# Side-chain swaps in a minibinder against Microcystin-dependent protein

A phenylalanine in a loop near the C-terminus of Microcystin-dependent protein was the most distinctive residue of the site, its ring surrounded by side chains from a 66-residue helical minibinder. All structures and binding outcomes here came from computation, and none was tested experimentally.

Target sequence (possibly a single domain): MDELLATIKLFAGNFAPRGFMLCQGQILPISQYTALFSLLGTTYGGDGRTTFALPNLSSRAPIGQGQGPGLSRINLGQAGGAEQITLTIPNLPNHTHPVNVSSSDGTTNVPTDKVLASTSVVVERGGDAVPVLSYGSTPNAQLAATALGSTGGNIPVQLRNPFLGLNYIICVQGIFPSRN

Starting binder: DQEEFEKALKELHKIWIEALDNNSEDLMEELRKKFEELQEKYADDPAKKEILEKLFEFMENKFKNQ

Predicted structure:
């Protein structure tokens, strides 16, 4: 039995069989494909006077048009989605980085590979260390922005699942469909 | 048969393009008459009637809105 006009099928060959074309968004003359145009209109493109377009499924997965329960509406011929995104700060989970310090007395005044520690000074020869009060409880200022190094490269995150490329073919010469 | 119907659709499209190009109500009236003839000829064929109805609606709206 011949296929219904405008039927789309998966095809594993690297060509369009007789009566079919690849779904690659080709512009077709209405004068030559008038019955197909009556079914597709300009849903997929064309000027609607002398030309119309086939669907373009190259690098695209088809989805059902309409609105499923609790889902967004998809219109016939609508194209959308993205192959990748670049994350921005609002996309990150709310998080913090603790700044580790030592509650023990400091051992050096050279900061390389060290953490902040309790500060004390020996004022009198042979005397005990005297604490220097350098910590408080009220956070009302910030260190220089360069005090912490930056990280992250703004590399796009790929969104495509594993896939296998096949051809979509559309019947351009076939039986006229009727409504039920 | 299907070949005869497709030839008729091609003729309708040809007349319609000429009507658009010349902004001709006379050619559109000729087109409307041909659609009526085809609707009657294929009155018992739901698929062909649907094609004719969709095509007519599109052609009429495009002419009115040019």
């Amino acid at each position: 039995m011949d296929e219904l006009l405008a039927t789309i099928k998966l095809f594993a060959g690297n060509f369009a069989p007789r009566g079919f074309m690849l779904c690659q968004g080709q512009i077709l003359p209405i004068s030559q494909y008038t019955a197909l145009f009556s079914l597709l209109g300009t849903t997929y493109g064309g000027d609607g006077r002398t030309t119309f377009a086939l669907p373009n499924l190259s690098s695209r997965a088809p989805i059902g048009q309409g609105q499923g329960p609790g889902l967004s509406r998809i219109n016939l011929g609508q194209a959308g989605g993205a192959e990748q995104i670049t994350l921005t700060i609002p996309n990150l989970p709310n998080h913090t980085h603790p700044v580790n310090v030592s509650s023990s007395d400091g051992t050096t005044n050279v900061p390389t590979d060290k953490v902040l520690a309790s500060t004390s000074v020996v004022v009198e020869r042979g005397g005990d260390a005297v604490p220097v009060l350098s910590y408080g409880s009220t956070p009302n200022a910030q260190l220089a922005a360069t005090a912490l190094g930056s990280t992250g490269g703004n590399i796009p995150v790929q969104l495509r699942n594993p896939f296998l490329g096949l051809n979509y073919i559309i019947c351009v010469q076939g039986i006229f469909p009727s409504r039920n | 048969d299907q070949e005869e119907f497709e030839k008729a659709l091609k003729e309708l499209h040809k007349i319609w393009i000429e009507a658009l190009d010349n902004n001709s109500e006379d050619l559109m009236e000729e087109l409307r008459k041909k659609f009526e003839e085809l609707q009657e000829k294929y009155a018992d064929d739901p698929a062909k009637k649907e094609i004719l109805e969709k095509l007519f609606e599109f052609m009429e709206n495009k002419f009115k809105n040019q």

That residue, target Phe176, met binder Gln2, Phe5 and Glu6 from helix 1 and Ala47, Lys48 and Ile51 from helix 3. Binder His13, Trp16, Ile17, Leu20 and Asp21 gathered around target Arg49, while binder Leu9, Leu55 and Phe58 covered a helical patch including target Thr34 and Phe37.

All swaps were in the binder. Each mutant was made from and compared with the baseline, the best design up to that point.

## Lysine 10 to aspartate, histidine 13 to tyrosine, lysine 48 to histidine

Predicted affinity fell. In helix 1, Lys10 had grazed target Ser31, Gln32 and Thr34, and His13 had hydrogen-bonded to the backbone of target Arg49. Lys48 had rested against target Phe176. The bulkier tyrosine may have disrupted the hydrogen bond, but the mutant could not be placed reliably and the swaps were not separated.

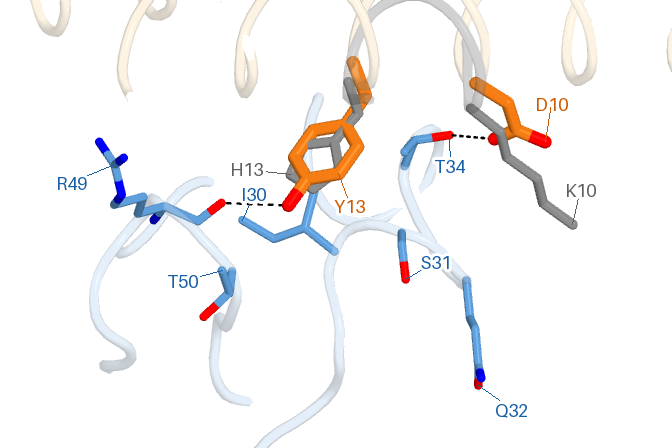
Histidine 13 to tyrosine and lysine 10 to aspartate near target Ser31, Thr34 and Arg49, with old side chains gray, new ones orange and target residues blue. In every panel, a dashed line is a polar contact in that particular model; the discussion ignores those that don't recur across predictions.

## Isoleucine 51 to glycine

This swap was predicted to be deleterious. Ile51 had pressed against target Phe176, and the mutant's position was uncertain. Glycine offers no side chain and tends to destabilize helices, so both effects probably contributed.

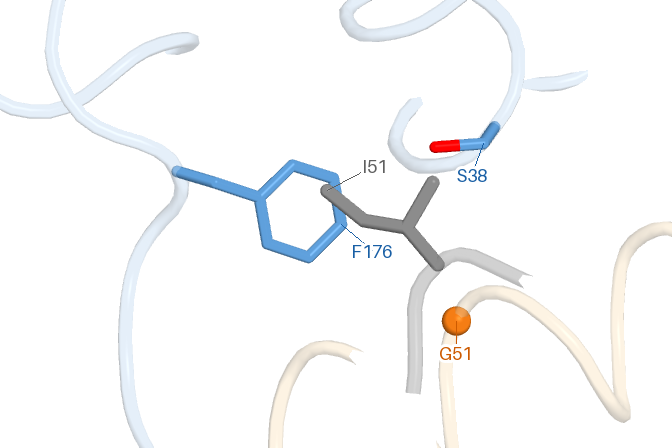
Isoleucine 51 to glycine beside target Ser38 and Phe176.

## Tryptophan 16 to glutamate, isoleucine 17 to leucine, alanine 47 to phenylalanine

The modelled interaction got weaker. Trp16 and Ile17 had flanked target Arg49, and Ala47 had touched target Phe176. No dependable binding mode emerged, so the cause was unresolved, although placing an acid near the arginine evidently did not rescue the combination.

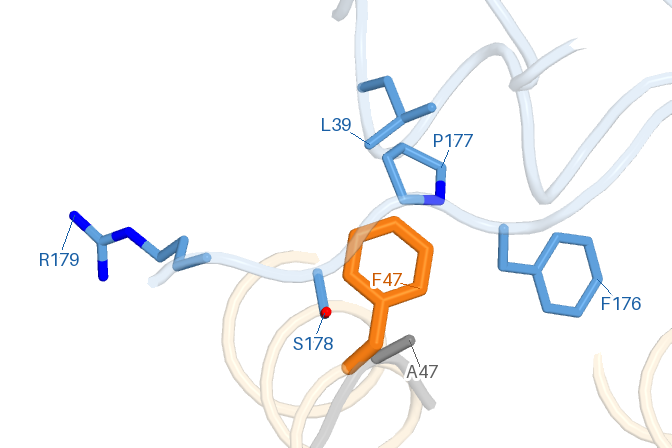
Alanine 47 to phenylalanine, overlaid on the earlier design's pose, near target Phe176 and Ser178.

## Phenylalanine 5 to threonine, aspartate 21 to tryptophan, isoleucine 51 to phenylalanine

Predicted binding was sharply reduced, and the complex was poorly defined. The swaps altered two neighbors of target Phe176, Phe5 and Ile51, and removed the acid that formed a salt bridge with target Arg49. Disturbing both ends of the interface plausibly explained the size of the loss.

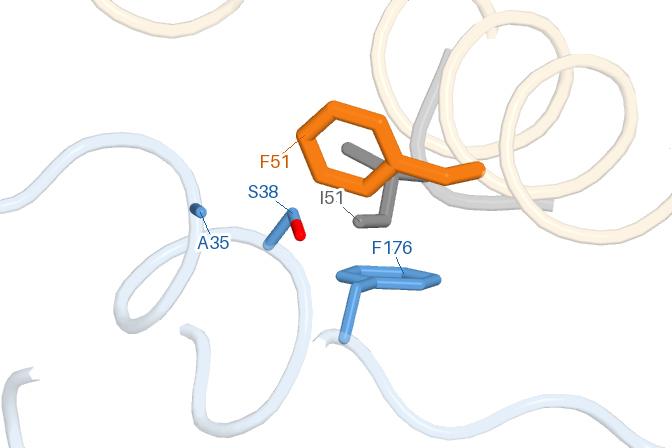
Isoleucine 51 to phenylalanine among target Ala35, Ser38 and Phe176.

## Lysine 10 to methionine

Predicted affinity was lower, with no trustworthy placement of the binder. Methionine is about as long as lysine but uncharged, and may have suited the polar edge at target Ser31 and Gln32 less well. The faint original contacts did not themselves explain the loss.

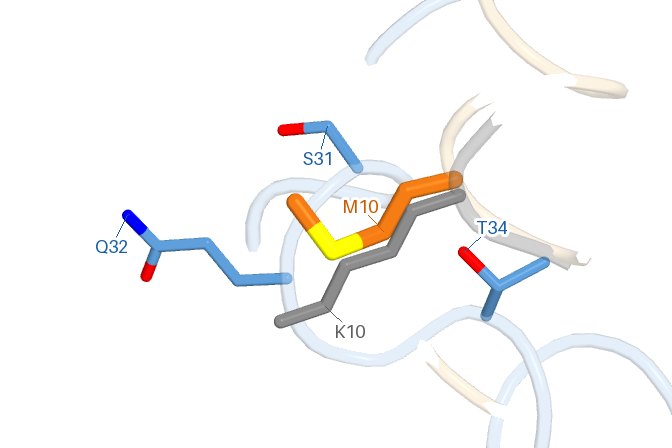
Lysine 10 to methionine near target Ser31, Gln32 and Thr34.

## Methionine 59 to phenylalanine

Predicted affinity rose substantially, and this mutant became the baseline. Met59, in helix 3, had made no consistent contact with the target, and Phe59 only brushed target Phe37. So light a contact hardly accounted for the gain; the rigid ring may instead have steadied the binder's helices.

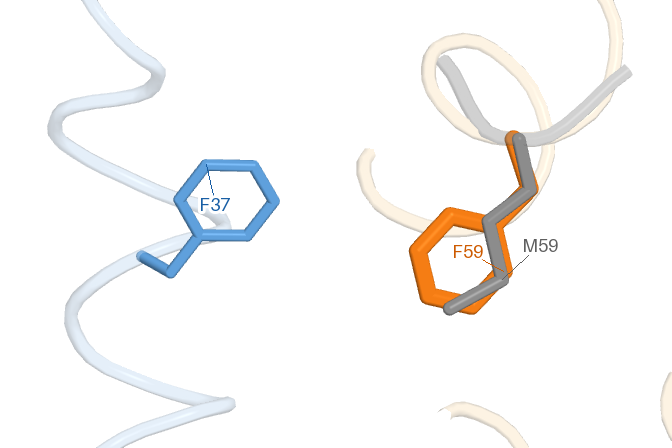
Methionine 59 to phenylalanine near target Phe37.

## Glutamate 50 to arginine

The modelled interaction became much weaker. Glu50, in helix 3, had lain against target Arg179 and formed a salt bridge with it. Arg50 held no lasting contact, and binder Lys54 also no longer sat near Arg179. Repulsion between positive charges was the likely cause.

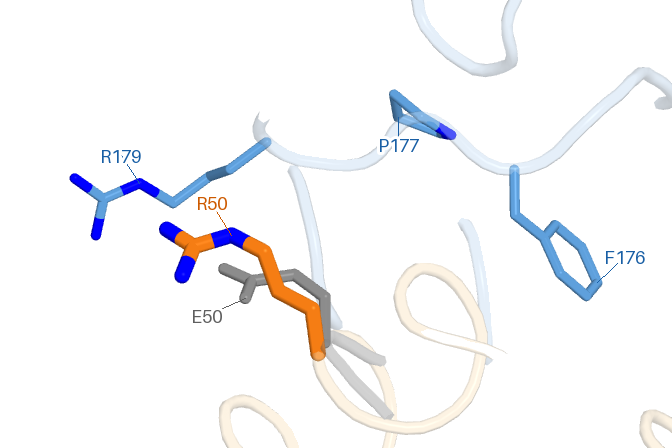
Glutamate 50 to arginine near target Phe176, Pro177 and Arg179.

## Leucine 9 to asparagine, leucine 20 to threonine, aspartate 21 to tryptophan

Predicted affinity fell steeply, and the binder's orientation became uncertain. Leu9 had covered target Thr34 and Ala35, while Leu20 and Asp21 had engaged target Arg49. Two hydrophobic side chains turned polar and the salt bridging acid was removed, any of which could have been costly.

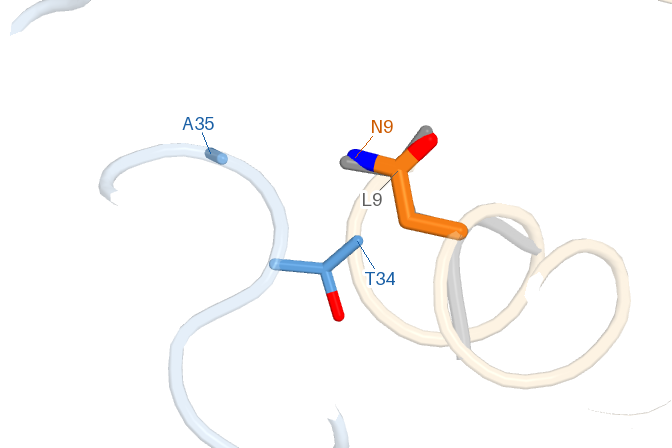
Leucine 9 to asparagine, overlaid on the earlier design's pose, beside target Thr34 and Ala35.

## Isoleucine 51 to leucine, lysine 54 to leucine

Predicted binding was improved, and both swaps were carried forward. Leu51 still met target Phe176 but exchanged target Ala35 for Ser38 and Leu39. Leu54 kept the contact with target Ser38 while removing a positive charge near target Arg179, and binder Phe58 newly reached target Thr42. Better hydrophobic fit and less repulsion could both have helped.

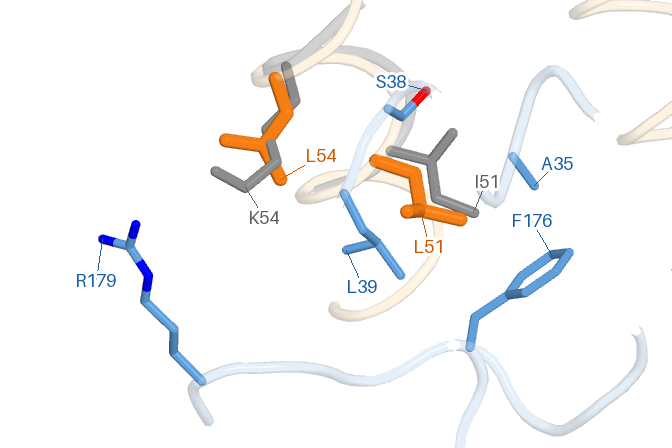
Isoleucine 51 to leucine and lysine 54 to leucine near target Ser38, Leu39, Phe176 and Arg179.

## Tryptophan 16 to tyrosine, isoleucine 17 to valine, glutamate 50 to threonine

The modelled interaction got stronger, giving a new baseline. Tyr16 and Val17 both stayed against target Arg49, and the tyrosine added a hydrogen bond to the backbone of target Gly48. Thr50 gave up the salt bridge with target Arg179 but hydrogen-bonded to its backbone and touched target Ser178. Binder Leu51 and Leu54 gained contacts with target Ala35 and Leu39, respectively. The new backbone bonds may have outweighed the lost charge pair, though no swap was isolated.

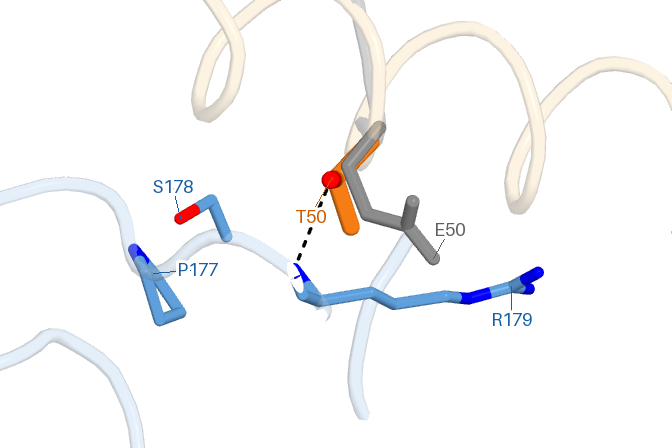
Glutamate 50 to threonine beside target Pro177, Ser178 and Arg179.

## Glutamate 6 to lysine

Predicted binding was essentially unchanged, and the baseline was kept. Lys6 lay against target Phe176 as Glu6 had, suggesting that the contact relied on the side chain's hydrocarbon stem more than its charge.

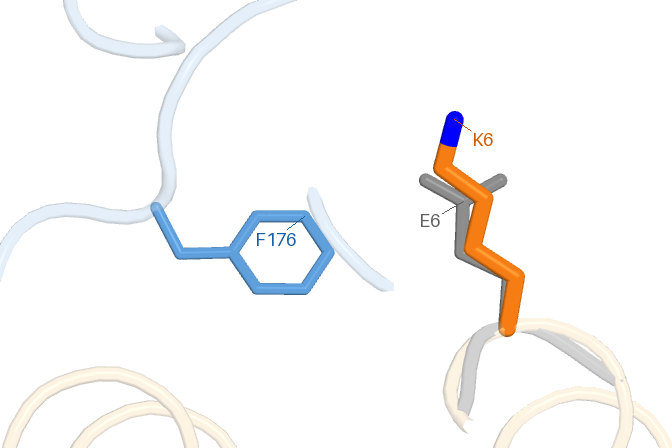
Glutamate 6 to lysine beside target Phe176.

## Leucine 20 to asparagine, threonine 50 to valine

Predicted affinity dropped. Valine, shaped like threonine but lacking its hydroxyl, still touched target Arg179 but lost the backbone hydrogen bond and the target Ser178 contact. Asn20 only skimmed target Arg49, binder Val17 lost contact with it, and binder Tyr16 lost its bond to target Gly48. Either region could have caused the decline.

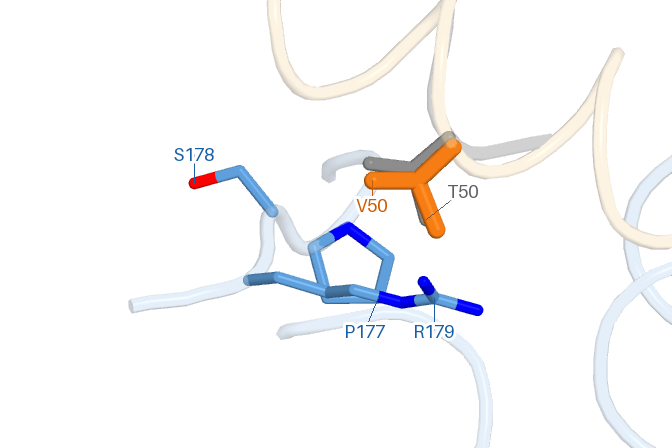
Threonine 50 to valine beside target Pro177, Ser178 and Arg179.

## Alanine 47 to valine

Predicted binding was reduced. Val47 kept the contact with target Phe176, and binder Thr50 gained one. However, binder Gln2 and Phe5 both left the ring, and Gln2 lost its hydrogen bond to the backbone of target Gly174. The extra bulk apparently displaced this loop from helix 1.

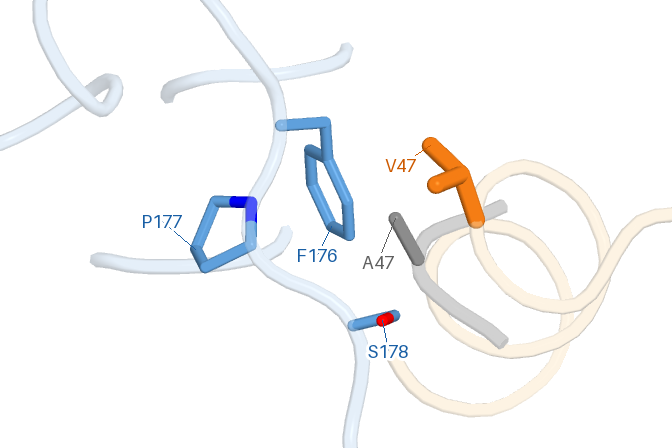
Alanine 47 to valine near target Phe176, Pro177 and Ser178.

## Glutamate 6 to lysine, tyrosine 16 to arginine

This pair was predicted to be strongly deleterious. Arg16 retained the bond to target Gly48 but no longer lay against target Arg49. Binder residues 2, 5 and 6 lost the target's Phe176 loop, although binder Thr50 now touched the ring. Because Lys6 alone had been neutral, suspicion fell on Arg16, which put a like charge in place of an aromatic ring beside Arg49.

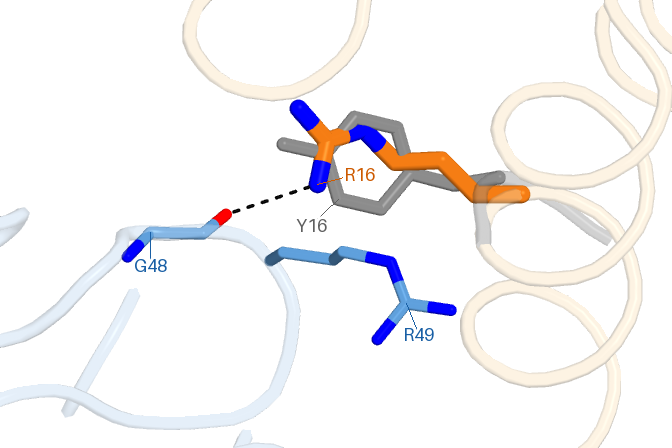
Tyrosine 16 to arginine beside target Gly48 and Arg49.

## Lysine 10 to glutamate, alanine 47 to phenylalanine, threonine 50 to serine

Predicted affinity was lower. Glu10 lost the contact that lysine had made with target Ser31. Phe47 and Ser50 both touched target Phe176 and Ser178, and serine preserved the backbone bond to target Arg179. Binder Gln2 and Phe5 again left the Phe176 loop, consistent with crowding at position 47, although the other swaps may have contributed.

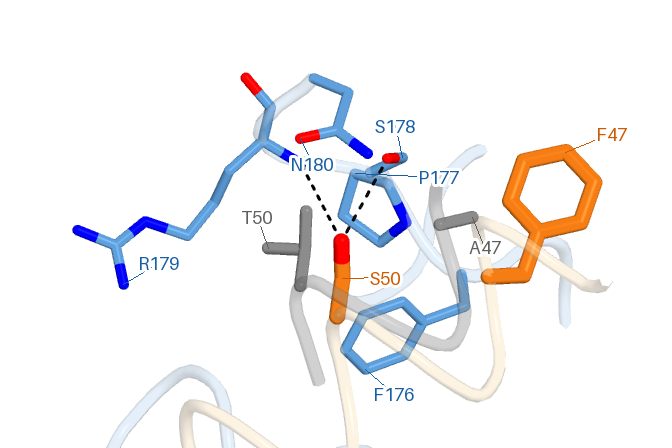
Threonine 50 to serine and alanine 47 to phenylalanine near target Phe176, Ser178 and Arg179.

## Lysine 48 to glutamate

The swap was predicted to be about neutral and was not adopted. Glu48 contacted target Phe176 as Lys48 had, so either charge appeared acceptable on a long side chain here.

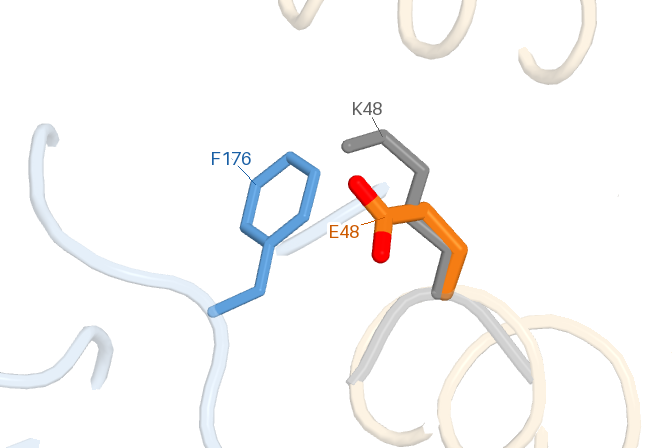
Lysine 48 to glutamate beside target Phe176.

## Final design

The best design carried Tyr16, Val17, Thr50, Leu51, Leu54 and Phe59. Its predicted affinity was far higher than that of the start, and its interface was modelled with confidence.

Final binder: DQEEFEKALKELHKIYVEALDNNSEDLMEELRKKFEELQEKYADDPAKKTLLELLFEFFENKFKNQ

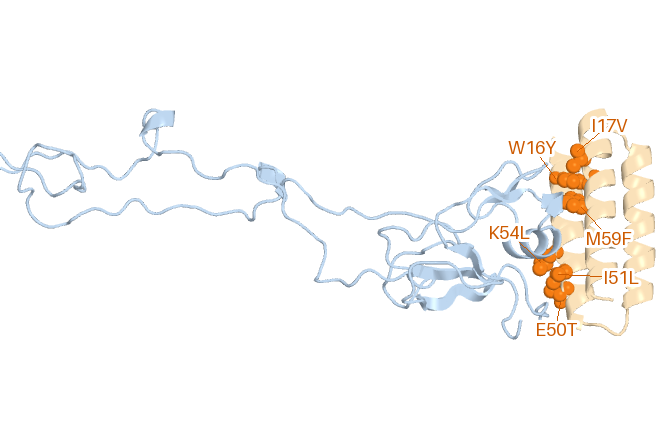
The final complex, with the target pale blue, the binder pale orange and side chains differing from the start as orange spheres.

## What the predictions favored at this site

Around target Phe176, the predictions favored enclosure by both helices, with binder Gln2 and Phe5 on one side and a small Ala47 and aliphatic Leu51 on the other. Binder positions 6 and 48 each accepted either glutamate or lysine.

Target Arg49 was best served by an aromatic ring at binder position 16, aliphatic residues at 17 and 20, an acid at 21 and the His13 backbone bond, although these were only varied in combination. Near target Arg179, the favored arrangement was a small hydrogen-bonding residue at binder position 50 and an uncharged leucine at 54.

Binder Leu9, Leu55 and Phe58 provided hydrophobic cover for the patch around target Thr34 and Phe37, with lysine preferred at position 10 on its edge. Phenylalanine at binder position 59 gave the largest predicted gain despite minimal contact.

The predictions argued against positive charge facing either target arginine, added bulk at binder position 47, glycine at 51, and combinations that replaced the interface leucines with polar residues.